Student: A tryptophan on a helix stands out at this site, beside a stretch rich in acidic residues. The target is Immunity protein 8 of a polymorphic toxin system from Actinomycetes, and the binder is a 67-residue minibinder.

Target: MINGGRAALKSLDLDPDPSTLPGDPSEFALIARMIVGPPDSPGEESFDVTVCSPEWLAKTCREVGGIYNARHHVVVRVEDFDVRKLRAWLAARVNEVEADTWSEIGERLGRVGYWEFEDYRT

Starting binder: MISLRDLARHFLRQFYRDARQRLRIHGYDFDPDDPPSDVIYAYFRLLPKEADRFLDRYERKIERFLQ

Structure prediction before any mutation:
């Protein structure tokens, strides 16, 4: 039995569904919600990543006045976007995290995605 | 000590953050000065499935807190 605080990606939800994107989007973005938990129990915590093209990021930065905080963004070229590759890449980021407590795991994964408990008690 | 009030306030902030982020991704942008209520109303009206999914998850968190 493993009680050492290893993280496992339980599910990944993409919104919008990539299949609904325009056939030739030079600018795209979606939210990938990772549900993470111990390998031997249900996932309980969410970490959100904004997956976007460089063009979407540049446009968004202009729209908000020239400075945009891209914390928890992952940039993918439109021509290289592949749901299976993205899922595997995110799972690897999760699987490499191991810590003594779940709180520590959450803080480390919060460097990858927006943790639902970020800033819970400041 | 964590209280139910603190947990509820935290998830209300997270709901508002989730609303703004998903609305932006779906092409609905709001000024920083727009009232939070306008954003939340738009979330339920324009992306009801995503709003409901958030609320379902929040409800489960509350239930687990009460056990």
């Amino acid at each position: 039995m493993i009680n050492g605080g290893r993280a496992a990606l339980k599910s990944l939800d993409l919104d919008p569904d990539p299949s609904t994107l325009p056939g030739d989007p030079s600018e795209f973005a979606l939210i990938a919600r990772m549900i993470v938990g111990p390998p031997d129990s249900p996932g309980e915590e969410s970490f959100d990543v904004t997956v976007c093209s460089p063009e979407w990021l540049a446009k968004t930065c202009r729209e908000v006045g020239g400075i945009y905080n891209a914390r928890h963004h992952v940039v993918v070229r439109v021509e290289d976007f592949d749901v299976r590759k993205l899922r595997a890449w995110l799972a690897a980021r999760v699987n490499e995290v191991e810590a003594d407590t779940w709180s520590e795991i959450g803080e480390r994964l919060g460097r990858v995605g927006y943790w639902e408990f970020e800033d819970y008690r400041t | 000590m964590i209280s139910l009030r603190d947990l509820a306030r935290h998830f209300l902030r997270q709901f508002y953050r989730d609303a703004r982020q998903r609305l932006r991704i779906h092409g609905y942008d709001f000024d920083p000065d727009d009232p939070p209520s306008d954003v939340i109303y738009a979330y339920f009206r324009l992306l009801p499935k995503e709003a409901d999914r958030f609320l379902d998850r929040y409800e489960r968190k509350i239930e687990r807190f009460l056990q």

Tutor: That is target W56, touched by binder R24 and I25 on helix 1. That helix also meets target D15, R33 and Y114, while helix 3 faces target D13, E44 and E116. Every structure and outcome here is computed, with nothing measured at the bench. Each variant mutates the reference, the best binder so far.

Student: Does I2R weaken the interaction?

Tutor: No, it is predicted to tighten, so this becomes the reference. In the binder's opening loop, isoleucine rests on target Y120, whereas arginine only grazes T122. These contacts don't explain the gain.

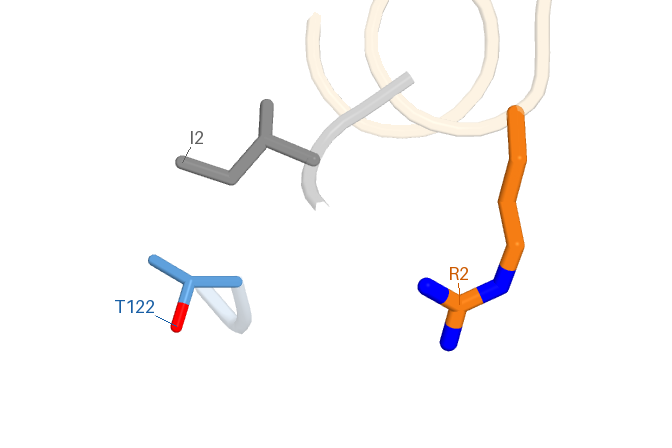
I2R near target T122, with the old binder overlaid on the new pose, the old side chain gray, the new orange and target residues blue. Throughout, dashed lines are the polar contacts of just the one model drawn; the description keeps to bonds found in a majority of the models.

Student: Is R17W+R57G likely to harm binding?

Tutor: Yes, severely, by prediction, and no reliable pose emerges. In the reference, binder R17 lies against target Y114 and R57 forms a salt bridge with E116. Glycine cannot keep that bridge and tends to loosen helices, but either mutation could be responsible.

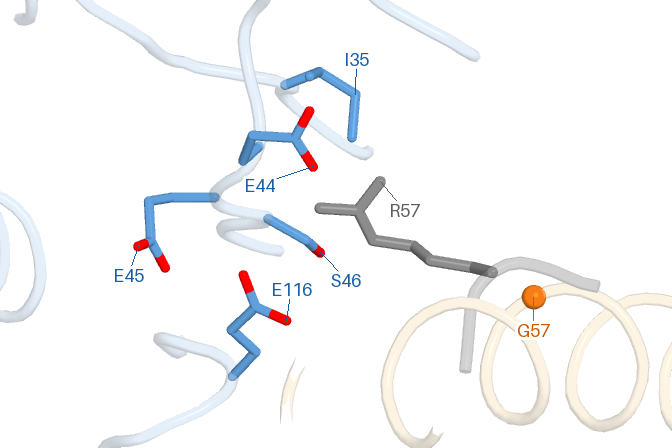
R57G near target E44, E45 and E116.

Student: Does Q21T+R57Q improve or worsen binding?

Tutor: It worsens predicted binding greatly, leaving the placement uncertain. Binder Q21, on helix 1, touches target I31 and hydrogen-bonds to T50; threonine may fall short. Losing R57's charge again hints that it matters, without proving it.

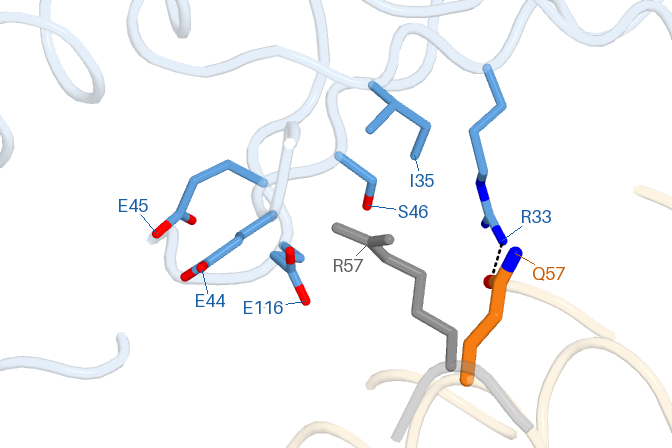
R57Q near target R33, E44 and E116.

Student: Would R22E+I25A+E50W leave binding unaffected?

Tutor: No, computed binding drops sharply, with no trustworthy pose. Binder R22 pairs with target D15 and D48, which glutamate would probably repel. Alanine shrinks I25's contact surface, and tryptophan adds bulk beside D15. Their effects cannot be separated.

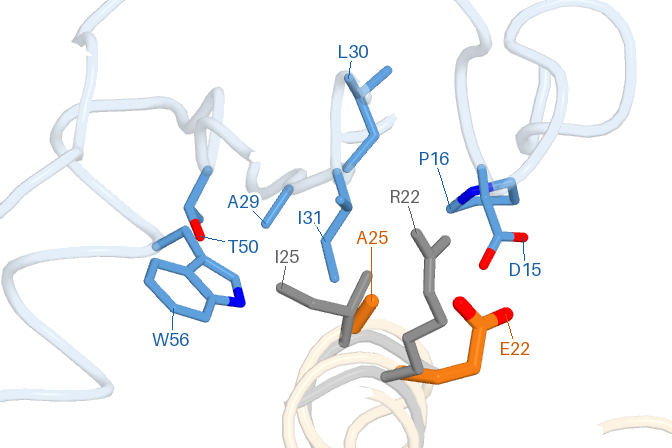
I25A and R22E overlaid on the earlier pose, near target D15, I31 and W56.

Student: Does R53V+K61D weaken the interaction?

Tutor: Yes, it is predicted to weaken, and the pose is unresolved. On helix 3, R53 bridges to target D13, while K61 bridges to E116 and bonds to E44's backbone. Removing positive charge opposite these acids is a plausible cause.

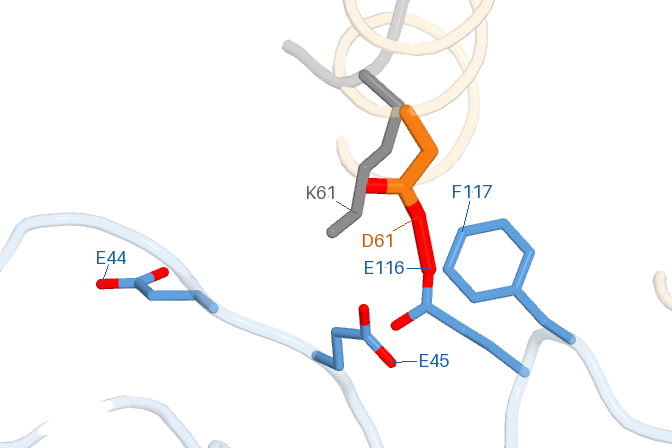
K61D near target E44, E116 and F117.

Student: Is I25V likely to be harmful?

Tutor: No, it is predicted to help, and we keep it. Valine retains the packing against target A29, L30 and I31 but lets go of W56, while binder R57 gains a hydrogen bond to E44's backbone. Perhaps the smaller side chain lets the binder seat better.

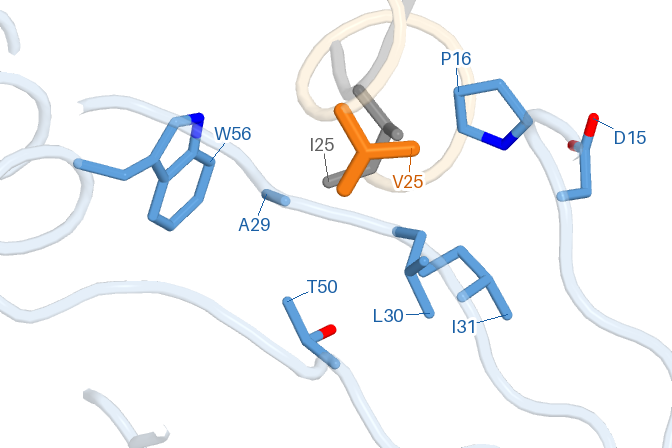
I25V near target A29, L30, I31 and W56.

Student: Is binding better or worse with M1P?

Tutor: Worse, in the prediction. The binder's first methionine brushes target T122, and proline makes no lasting contact. So faint a contact hardly accounts for the loss.

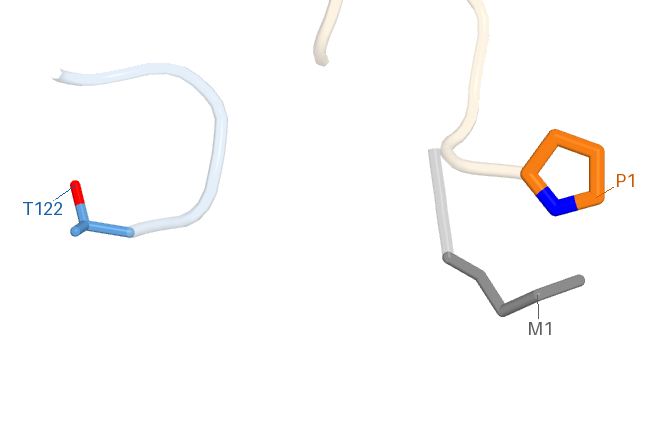
M1P near target T122.

Student: Is binding unchanged by F11Y+H26R?

Tutor: No, modelled binding rises, giving a new reference. Binder F11 has no stable contact, but tyrosine's hydroxyl bonds to target E116. Arginine turns H26's hydrogen bond with D15 into a salt bridge, still touching P16. Both suit acidic partners, so neither gets sole credit. Binder Q21 meanwhile loosens from I31 and T50.

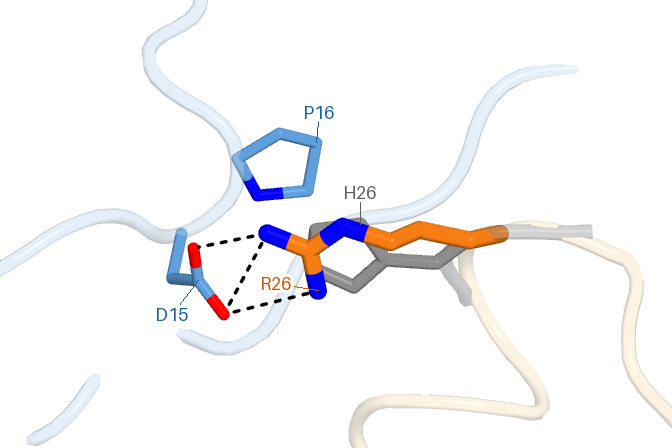
H26R near target D15 and P16.

Student: Does Q14V+R22W weaken the interaction?

Tutor: Yes, the predicted loss is large. Valine cannot make Q14's hydrogen bond to target Y114. Tryptophan lies against D15 and I31 without R22's salt bridge, and binder R53 loses D13. Packing seems a poor substitute for those polar contacts.

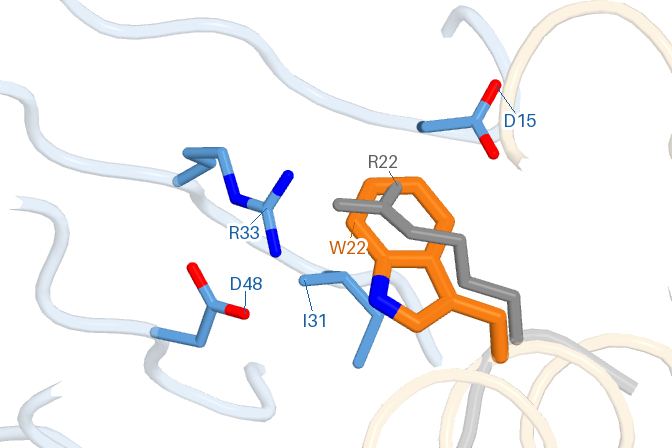
R22W near target D15, I31, R33 and D48.

Student: Is D6R+L7A+D18Y likely to hurt?

Tutor: Yes, it is expected to hurt badly, and no dependable pose appears. On helix 1, D6 is peripheral, L7 rests on target F117, and D18 pairs with R33. Losing that packing or that charge pair could explain it.

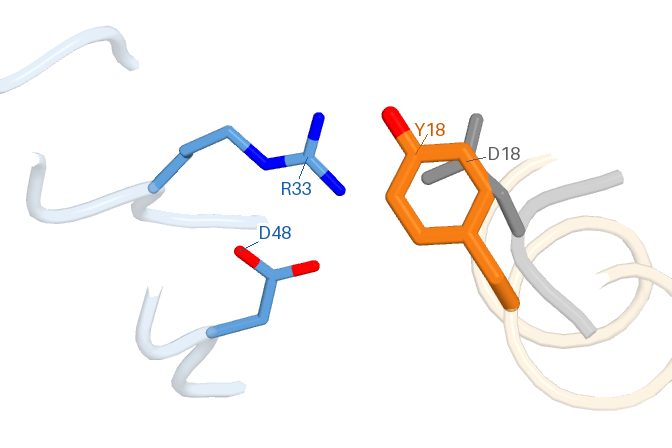
D18Y overlaid on the earlier pose, near target R33 and D48.

Student: Does L7Y+R22I+E50H improve or worsen binding?

Tutor: Predicted binding is much worse. Tyrosine keeps L7's contact with target F117, and histidine replaces E50's repulsion from D15 with a hydrogen bond. But isoleucine gives up R22's bridge to D15, and binder R53 and R57 lose theirs to D13 and E44, which may outweigh that relief.

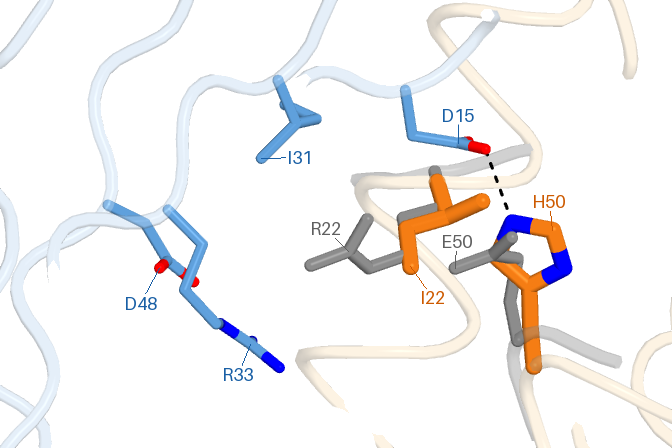
R22I and E50H near target D15, I31 and R33.

Student: Would Q21R leave binding unaffected?

Tutor: Yes, essentially, by prediction, so the reference stands. Glutamine now only skims target I31 and T50. Arginine bridges to D48 and touches Y114, but also approaches positive R33, so attraction and repulsion may cancel.

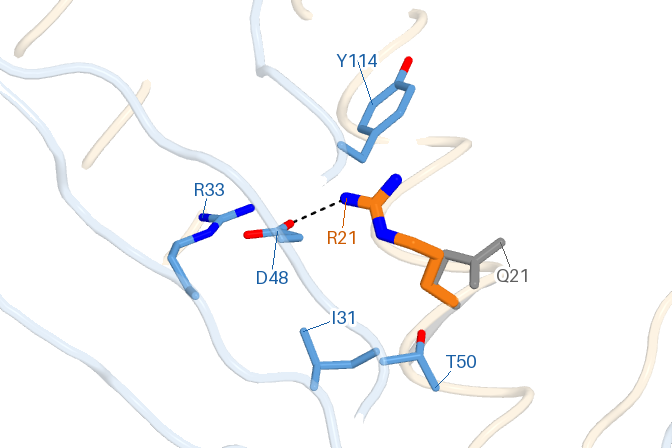
Q21R near target R33, D48 and Y114.

Student: Does Q21N+R24K+K61R weaken the interaction?

Tutor: Yes, the modelled interaction weakens. Asparagine remains marginal, lysine touches target Y68 as well as W56, and R61 adds a bridge to E44. Binder R57 loses its own E44 bridge and L7 leaves F117, but the contacts reveal no clear cause.

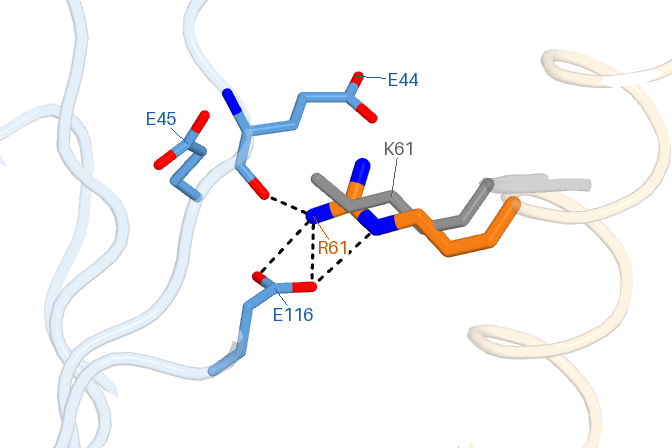
K61R near target E44, E45 and E116.

Student: Is Q14L likely to be harmful?

Tutor: No, it is predicted to be neutral, and is not kept. Leucine loses the hydrogen bond to target Y114 but packs against Y114 and E116. That bond appears replaceable when enough packing remains.

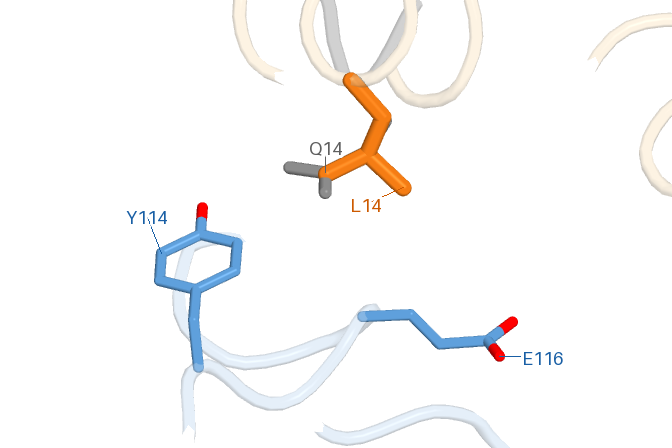
Q14L near target Y114 and E116.

Student: Does Q21R+E50Q+D52R improve or worsen binding?

Tutor: It improves predicted binding and becomes the reference. R21 again bridges to target D48, and binder R17 gains bonds to Y114 and D119. Q50 hydrogen-bonds to D15, ending E50's repulsion from D13 and D15. R52, like D52, makes no persistent contact, but makes the binder more positive. Since Q21R alone is neutral, the helix 3 mutations probably contribute.

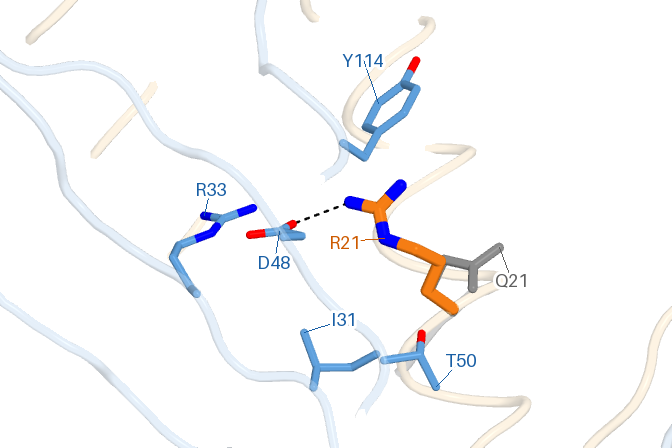
Q21R near target R33, D48 and Y114.

Student: Would I62L leave binding as it is?

Tutor: Yes, computed binding hardly moves, and the reference stays. Neither side chain at this helix 3 position engages the target steadily.

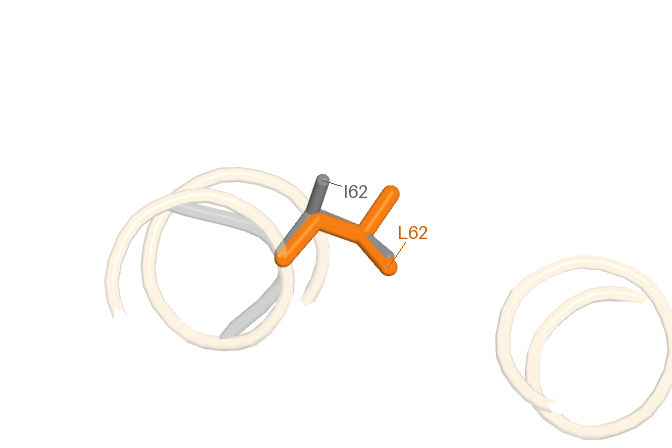
I62L, with no target residue close enough to draw.

Student: Does R24L weaken the interaction?

Tutor: No, it is predicted to be about the same, and is not adopted. Leucine keeps arginine's packing against target W56 and Y68 and adds T60, suggesting that charge is unnecessary here.

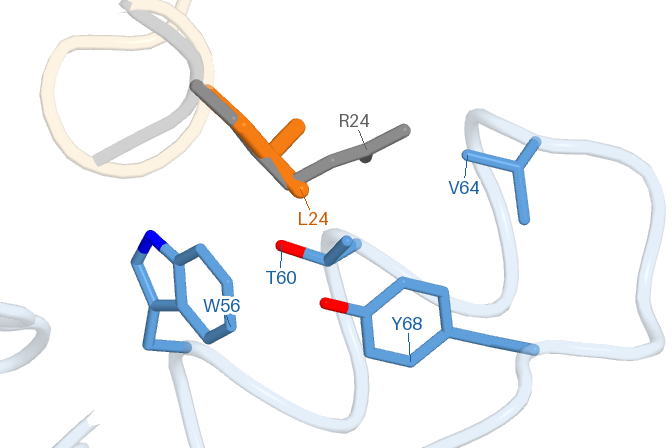
R24L near target W56, T60 and Y68.

Student: Is R2V+R21K+R26F likely to harm binding?

Tutor: Yes, heavily, in the prediction, with no convincing pose. In this reference, binder R2 touches target Y120, R21 pairs with D48, and R26 with D15. Lysine keeps its charge and phenylalanine does not, making R26F a suspect, though none is tested alone.

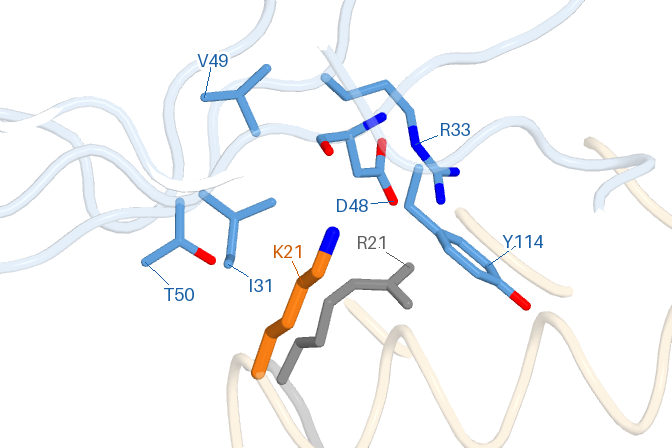
R21K overlaid on the earlier pose, near target R33, D48 and Y114.

Student: Which design is best overall?

Tutor: The one carrying I2R+F11Y+Q21R+I25V+H26R+E50Q+D52R. It is predicted to bind far better than the start, with a confidently modelled interface.

Final binder: MRSLRDLARHYLRQFYRDARRRLRVRGYDFDPDDPPSDVIYAYFRLLPKQARRFLDRYERKIERFLQ

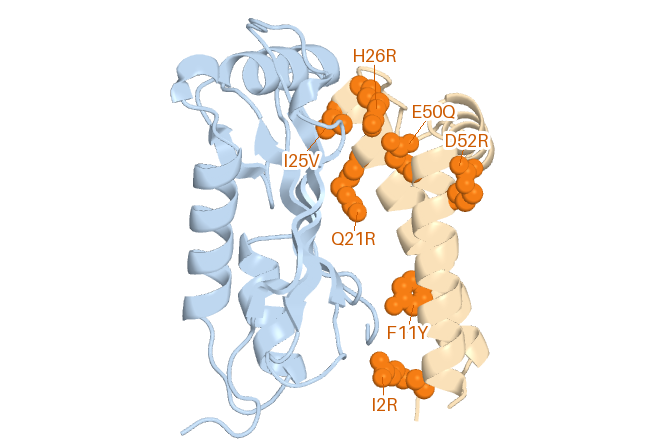
The final complex, with the target pale blue, the binder pale orange and side chains differing from the start as orange spheres.

Student: So what does this target want from a binder?

Tutor: The predictions favor positive side chains facing its acids: binder R22 and R26 at target D15, and R57 and K61 at E44 and E116. They also favor a neutral hydrogen-bonding residue at binder 50, tyrosine at 11 for E116, and an acid at 18 for R33. Most of this evidence comes from combined mutations, so individual roles are inferred.

For packing, valine at binder 25 suits target A29, L30 and I31, while L7 and H10 cover the loop around F117 and Y120. Binder 14 and 24 accept leucine as well as their original residues.

Avoid stripping the charge from binder 22, 26, 57 or 61, placing acids beside the target's acids, or starting with proline. Extra contacts alone do not guarantee better predicted binding.